# A nanobody against riboflavin kinase/FMN adenylyltransferase

The surface covered by this nanobody lay mostly near the N-terminus of its target, a bifunctional riboflavin kinase/FMN adenylyltransferase from Pseudomonadota. It comprised stretches of strand, the loop that followed them and a few acidic residues farther along the chain. All structures and outcomes here were computed, with each effect on binding inferred from a predicted complex and none measured.

Target sequence: MRCKRMAWLMTYPERLPLDGGCVVAIGNFDGVHAGHRSLLAVAKADAQAQNVPLVVLTFEPHPRSILRPDVPLKRLTTLDEKLGLLDAAGVDGVAVLGFTPDVAAWTPEAFVQDILLDWLGAKIVCVGENFRFGRKAAGDVALLTAETRFTTRAVTLLKDDGGVVSSSRLRG

Starting nanobody: EVQLQASGGGLVQAGGSLRLSCAASRSSISDYGFGWYRQAPGKQRELVAGIHRDGTTWYPDSVKGRFAISRDNAENTVYLQMNSLKPEDTAVYYCNTWDRRGRGMWGQGTQVTVSS

Folding the sequences together gives this model.
Amino acid sequence: MRCKRMAWLMTYPERLPLDGGCVVAIGNFDGVHAGHRSLLAVAKADAQAQNVPLVVLTFEPHPRSILRPDVPLKRLTTLDEKLGLLDAAGVDGVAVLGFTPDVAAWTPEAFVQDILLDWLGAKIVCVGENFRFGRKAAGDVALLTAETRFTTRAVTLLKDDGGVVSSSRLRG
Amino acid sequence: EVQLQASGGGLVQAGGSLRLSCAASRSSISDYGFGWYRQAPGKQRELVAGIHRDGTTWYPDSVKGRFAISRDNAENTVYLQMNSLKPEDTAVYYCNTWDRRGRGMWGQGTQVTVSS
């Protein structure tokens, strides 16, 4: 019986016994629409050039369901369907960060250090140009670009679905 | 391309033990990390043990102290010793590895059923 290749799954704080870094594309990736495929294509090219895996960092539950629990959120896909769509798009691994009120309150600096650097070992971080993160949406692409321990790629999306992982973005 | 064959599953009473084996072929295991995942119906795959090529291991809190991953490079086999089994451990167990690019490679699963 031959091994089956498919995207791996790593839910924080699981640690895979892998060497080296990765290219990380960050987003909610619900439905994996055309804007997502553009972001993933950039990230895939970077991962191939660096000879490292392409990793998607995504969130469960969807951050909006935690930040606005009073507003029903209709998801396009289940987590299993999202994983299948990402695998079909050529993603090597999916890292899932459980999105809790505590996580929503992290500073942008804590997110960069604990998730992107310590957990994922990101060499390149790919995001939509409007990506915001951290408490009160204080983190943005400029903050990521100032980080010298990885390279940041901001991609223009036709439809802004690059993910919001902060309480301030969803209120405003 | 590496081939993985998991075995050793079965029915066991709570508190009991099982040892799962993952035989590898077409590649030496000494250059690779390995993992054991499990999946119960309706749940996500979860990593329950990992072993780096340097021998460093990782476990989630839910199984730490009860599960032990090991490798035998001479037999080209990875093991999962599962002790003090609970009904919550009931799942299909998969062994896997990652290639040099970090792509995941999985063998067929083996069913573990822990009766109360």
């Amino acid at each position: 019986m031959r091994c089956k290749r498919m995207a791996w799954l790593m839910t924080y704080p699981e640690r895979l016994p892998l060497d080296g870094g990765c290219v990380v594309a960050i987003g909610n990736f619900d439905g994996v629409h055309a804007g997502h495929r553009s972001l993933l294509a950039v990230a895939k090219a970077d991962a191939q050039a660096q000879n490292v895996p392409l990793v998607v960092l995504t969130f469960e539950p969807h951050p909006r369901s935690i930040l606005r629990p009073d507003v029903p959120l209709k998801r396009l896909t289940t987590l299993d369907e999202k994983l299948g769509l990402l695998d079909a798009a050529g993603v090597d691994g999916v890292a899932v960060l459980g999105f809790t009120p505590d996580v929503a309150a992290w500073t942008p600096e804590a997110f960069v250090q604990d998730i992107l650097l310590d957990w994922l070992g990101a060499k390149i971080v790919c995001v939509g140009e409007n990506f915001r993160f951290g408490r009160k949406a204080a983190g943005d692409v400029a903050l990521l670009t100032a980080e010298t321990r990885f390279t940041t790629r901001a991609v223009t999306l036709l439809k802004d679905d690059g993910g919001v992982v902060s309480s301030s973005r969803l209120r405003g | 391309e590496v081939q993985l064959q998991a075995s050793g599953g079965g029915l066991v009473q709570a508190g009991g033990s099982l040892r799962l084996s993952c035989a590898a072929s077409r590649s030496s295991i000494s250059d690779y990390g390995f993992g054991w995942y499990r999946q119960a119906p309706g749940k996500q795959r979860e990593l329950v043990a990992g072993i780096h090529r340097d021998g460093t291991t990782w476990y989630p809190d839910s199984v730490k102290g009860r599960f032990a991953i090991s490798r035998d490079n001479a037999e080209n086999t990875v093991y999962l010793q599962m002790n003090s089994l609970k009904p919550e451990d009931t799942a299909v167990y998969y062994c896997n590895t990652w290639d040099r690019r970090g792509r995941g490679m999985w063998g067929q699963g083996t069913q573990v059923t822990v009766s109360s």

Numbering runs sequentially along each chain, without an antibody scheme. Initially, the binder's CDR3 and adjoining framework lay along target C3 to W8, while CDR2 met the target loop from E14 to D19. Each candidate made one swap in the incumbent, the best binder so far, and was compared with it.

## Candidate 1

The swap was W to Q at position 58, in CDR2, where tryptophan had rested against target E14 and R15. The candidate was predicted to bind more tightly and became the incumbent.

Glutamine stayed against target R15 and hydrogen-bonded to its backbone. The pose shifted, letting binder H52 touch that arginine and binder D54 form a salt bridge with it, although some framework contacts were lost. A slender polar side chain probably suited this loop better than a bulky ring.

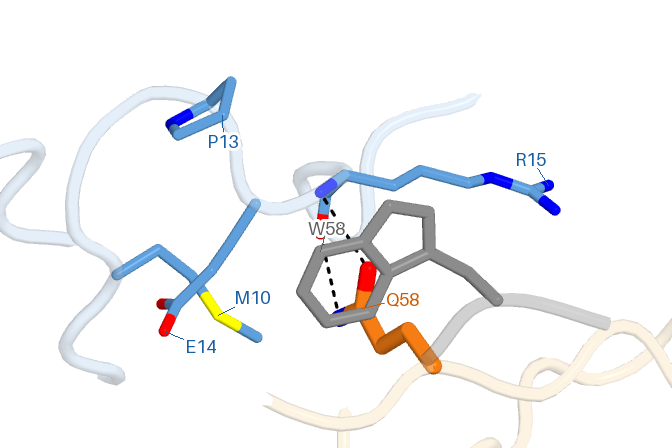
W to Q at position 58 near target M10, E14 and R15, with the old side chain gray, the new one orange and target residues blue. Dashes in these pictures mark polar contacts in a single prediction; the text counts only contacts that most of the models share.

## Candidate 2

Next came M to G at position 105, in CDR3. Methionine had lain across target C3, K4 and R5. This candidate ranked worse, so the incumbent stayed.

Glycine only grazed the strand, and binder R103 lost its backbone hydrogen bond to target R5. Methionine's packing probably helped hold CDR3 in place.

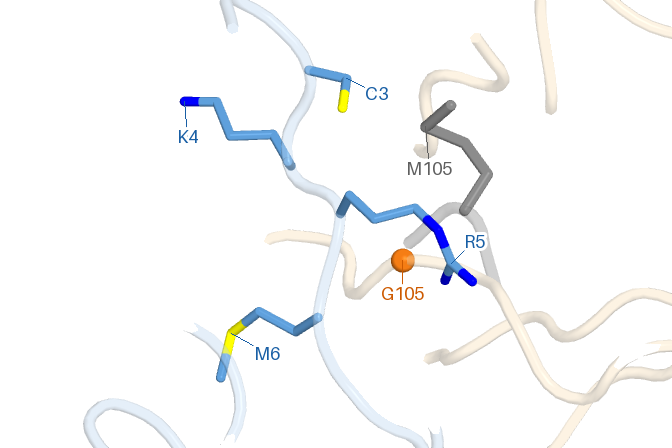
M to G at position 105, with target C3, K4, R5 and M6.

## Candidate 3

In CDR2, H to L at position 52 replaced a ring that leaned on target R15. The modelled interaction got weaker, and the swap was dropped.

Leucine touched both target R15 and P17, while binder R103 lost its backbone hydrogen bond to target R5. The local contacts did not explain the decline, though a flat, polar ring may suit an arginine neighbour better.

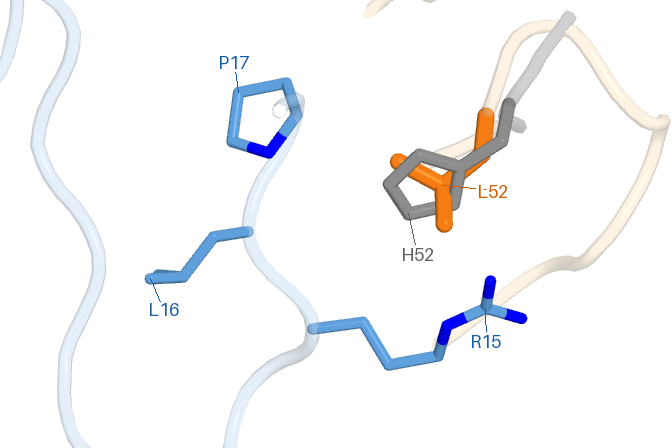
H to L at position 52, with target R15, L16 and P17.

## Candidate 4

R to K at position 100 altered a CDR3 residue that formed a salt bridge with target D19. The ranking was essentially unchanged, and arginine was retained.

Lysine made no lasting target contact, while binder Q108 gained a hydrogen bond to the backbone of target M1. The salt bridge was apparently dispensable, or its loss was offset.

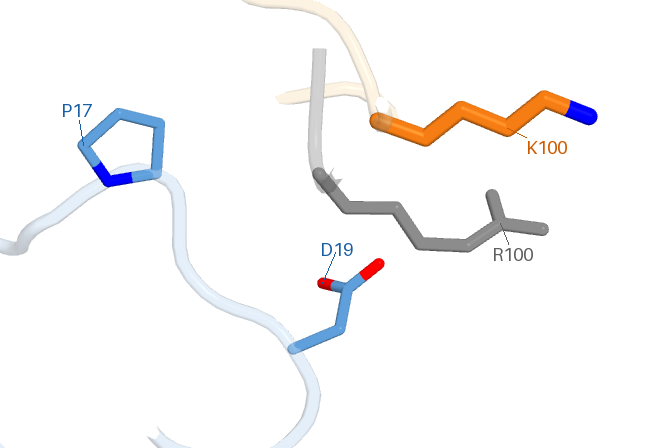
R to K at position 100, with target P17 and D19.

## Candidate 5

Q to G at position 58 removed the side chain that lay against target R15 and hydrogen-bonded to its backbone. The candidate scored far below the incumbent and was discarded.

No reliable pose emerged, so its contacts could not be read. Glycine presumably left CDR2 without an important hold on the target loop.

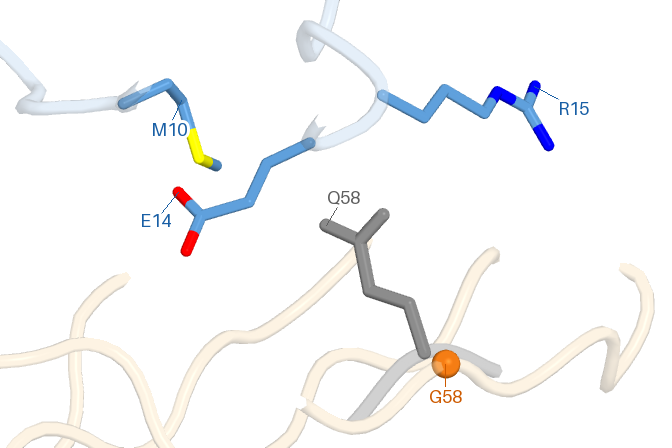
Q to G at position 58, laid onto the earlier design's pose, with target M10, E14 and R15.

## Candidate 6

M to F at position 105 put an aromatic ring where methionine had covered target C3, K4 and R5. Predicted binding was much weaker, and methionine stayed.

The model could not place this binder with confidence. Since glycine had also fared worse, the site seemed to need a side chain flexible enough to follow the strand.

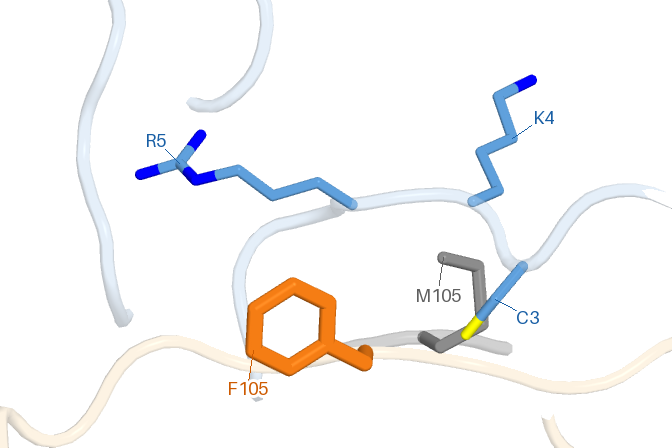
M to F at position 105, with target C3, K4 and R5.

## Candidate 7

The swap was R to W at position 103, in CDR3. Arginine had touched target R5, M6, A7 and D92, formed a salt bridge with target D87 and hydrogen-bonded to target R5 through its backbone. The candidate ranked worse and was set aside.

Tryptophan found no steady partner, and binder M105 lost contact with target R5. A neutral ring probably could not replace a long cation beside two aspartates.

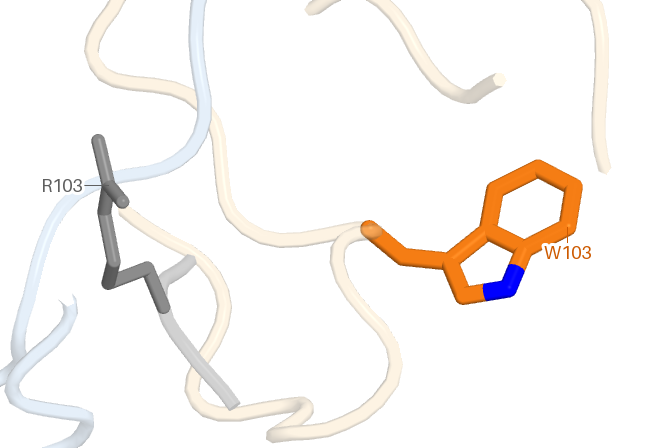
R to W at position 103, with the old binder laid onto the new pose and no target residue close enough to draw.

## Candidate 8

Q to N at position 58 shortened the side chain that hydrogen-bonded to the backbone of target R15. The modelled interaction got much weaker, leaving the incumbent in place.

Asparagine merely brushed target R15 and P17. The pose shifted, and binder H52 and D54 both lost that arginine. The same amide, one carbon shorter, apparently lacked the reach to secure the loop.

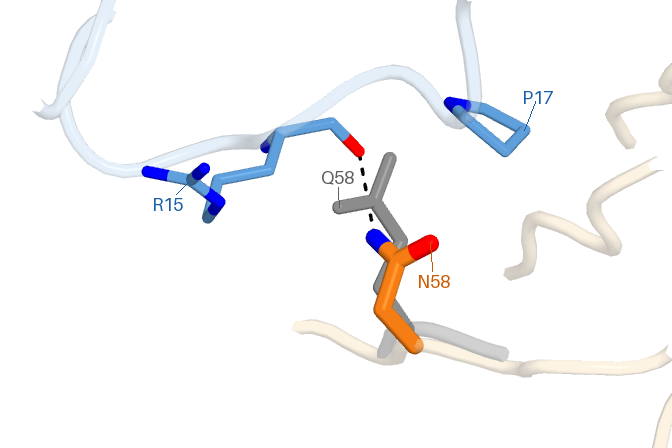
Q to N at position 58, with the old binder laid onto the new pose and target R15 and P17 shown.

## Candidate 9

D to R at position 54 reversed the charge of a CDR2 residue salt-bridged to target R15. This candidate ranked far worse and was not kept.

The new arginine had no stable contact, and binder H52 and Q58 also lost their interactions with target R15. Repulsion between like charges probably disrupted the whole cluster.

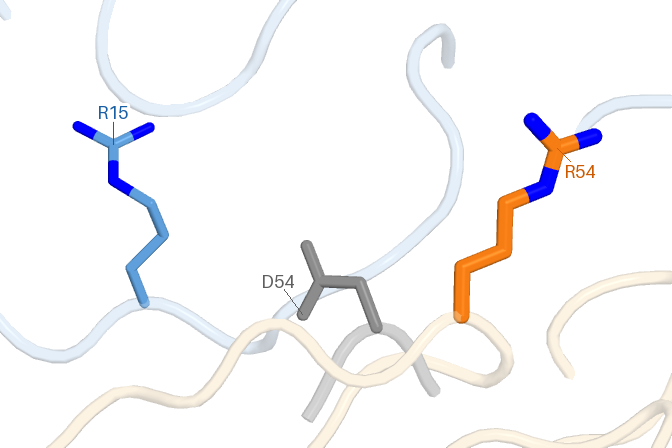
D to R at position 54, with target R15.

## Candidate 10

R to M at position 103 replaced the arginine that spanned target R5 to A7 and reached target D87 and D92. It scored far below the incumbent, which stayed.

Methionine made only glancing contact with target R5. With two uncharged replacements faring worse, positive charge probably mattered here, and a long flexible chain alone was insufficient.

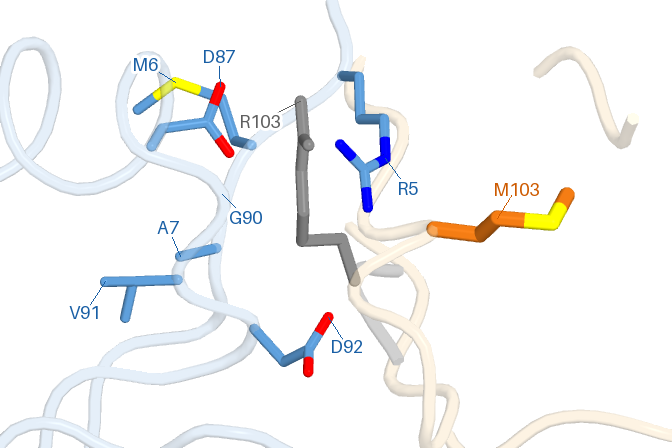
R to M at position 103, with target R5, M6, A7, D87 and D92.

## Candidate 11

In CDR3, D to E at position 99 lengthened an acid that formed a salt bridge with target R5. The candidate ranked better and became the new incumbent.

Glutamate kept the bridge, and binder Q44 gained a hydrogen bond to target E60. The extra carbon may have let the binder settle more comfortably, but the contacts gave no clear explanation.

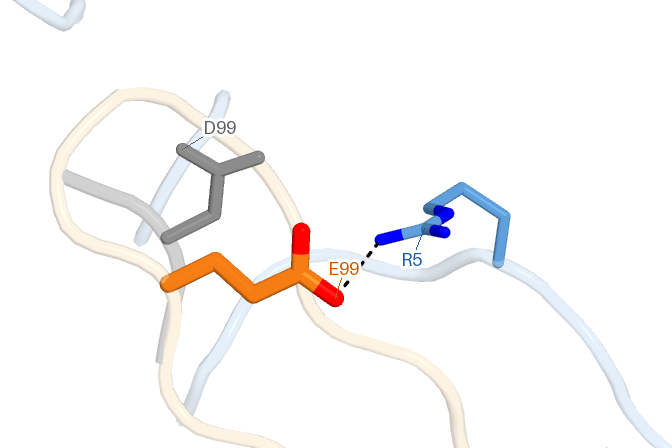
D to E at position 99, with target R5.

## Candidate 12

G to L at position 104 added a side chain where CDR3 had hydrogen-bonded to target M6, backbone to backbone. Predicted binding became far weaker, so glycine remained.

Leucine held no consistent contact, and binder E99 lost its salt bridge with target R5. The added bulk probably prevented the two backbones from approaching closely.

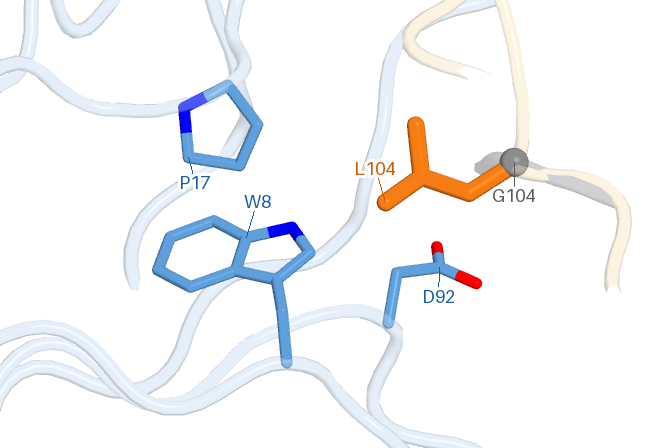
G to L at position 104, with the old binder laid onto the new pose and target W8, P17 and D92 shown.

## Candidate 13

E to S at position 99 removed the acid paired with target R5. The candidate scored about level with the incumbent, and glutamate was kept.

Serine lightly touched target W8 and P17, and binder R103 lost its backbone hydrogen bond to target R5. A small polar residue was tolerated, suggesting that the salt bridge was not essential.

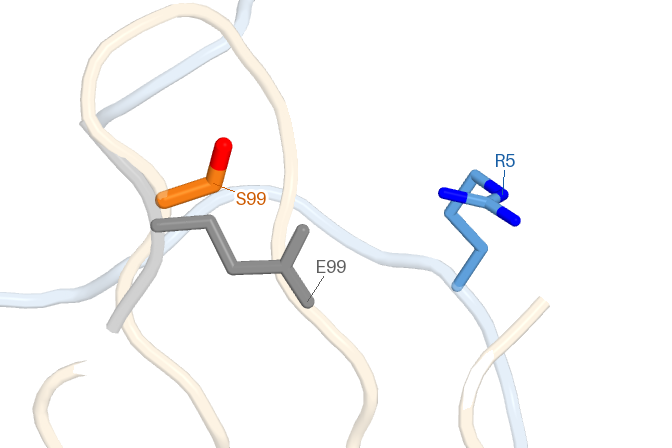
E to S at position 99, with target R5.

## Candidate 14

G to D at position 104 introduced an acid at the backbone pairing with target M6. The candidate ranked far worse and was dropped.

Its placement on the target was uncertain. Both a hydrophobic and a charged replacement had now fared badly, pointing to limited space or a backbone shape that favored glycine.

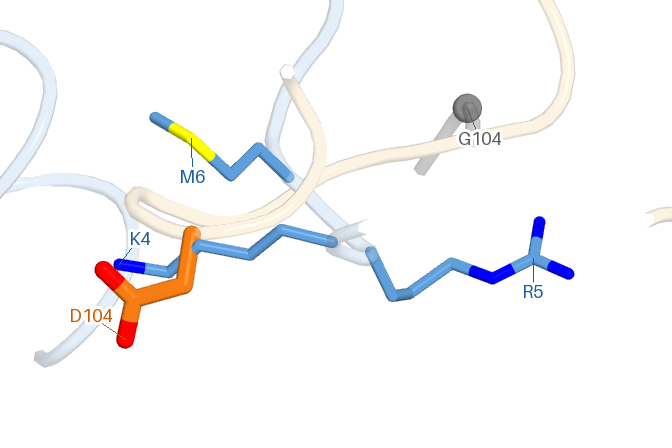
G to D at position 104, laid onto the earlier design's pose, with target K4, R5 and M6.

## Candidate 15

With E to L at position 99, a hydrophobic side chain replaced the salt-bridge partner of target R5. The modelled interaction weakened sharply, and the incumbent stayed.

No dependable pose was found. Because serine had been tolerated, lost charge alone was an unlikely cause; a branched, nonpolar group probably fitted poorly here.

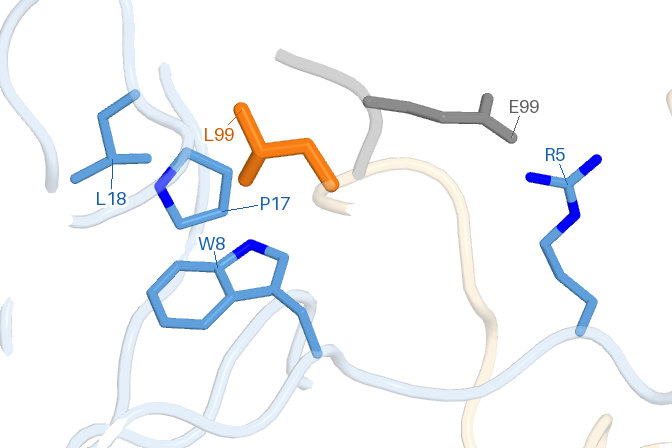
E to L at position 99, laid onto the earlier design's pose, with target R5, W8, P17 and L18.

## Candidate 16

T to V at position 56 changed a CDR2 residue that only skimmed target R15. The ranking hardly moved, and threonine was retained.

The similarly shaped valine made the same light contact, so the hydroxyl probably contributed little.

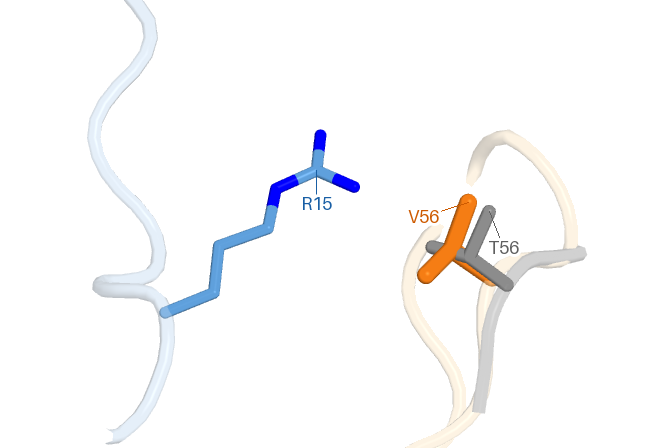
T to V at position 56, with target R15.

## Candidate 17

G to P at position 102 altered a CDR3 residue in faint contact with target W8 and D92. The candidate was predicted to bind much more weakly and was discarded.

The model gave no trustworthy pose. Proline restricts the backbone and lacks an amide hydrogen, so it may have distorted the turn leading into binder R103 and G104.

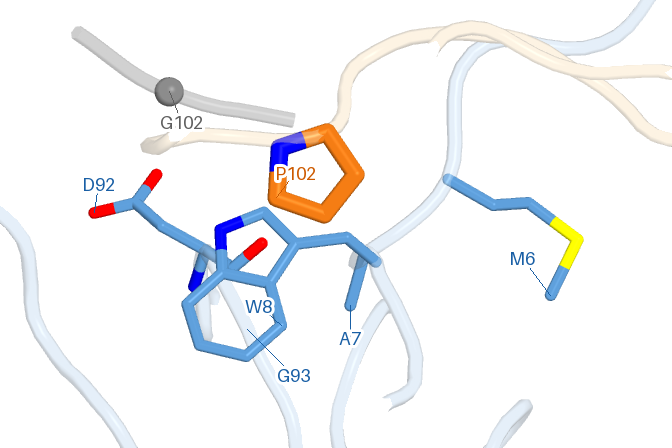
G to P at position 102, laid onto the earlier design's pose, with target M6, A7, W8 and D92.

## The final design

The best design was candidate 11, carrying W to Q at position 58 and D to E at position 99. It ranked far better than the start, and its interface was predicted with confidence.

Final nanobody: EVQLQASGGGLVQAGGSLRLSCAASRSSISDYGFGWYRQAPGKQRELVAGIHRDGTTQYPDSVKGRFAISRDNAENTVYLQMNSLKPEDTAVYYCNTWERRGRGMWGQGTQVTVSS

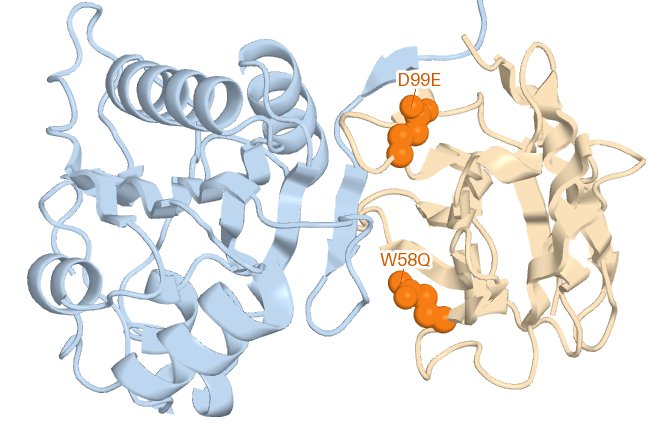
The final complex, with the target pale blue, the binder pale orange and side chains that differ from the start as orange spheres.

## What this target wants from a binder

Around target R15, the predictions favored a cooperating CDR2 group: glutamine at 58 to reach the backbone, aspartate at 54 to pair with the charge, and histidine at 52 alongside. Shortening 58 or making 54 positive was especially costly.

Along target C3 to A7, they favored glycine at binder 104 for backbone pairing, flexible methionine at 105, and arginine at 103 reaching toward target D87 and D92. Binder 99 did best with a polar residue, either glutamate or serine, while 56 and 100 accepted conservative swaps. Binder Y37, W98 and W106 also made contacts but were never varied.

In CDR3, the predictions argued against leucine at 99, proline at 102, uncharged replacements at 103, added bulk at 104, and either glycine or a rigid aromatic ring at 105.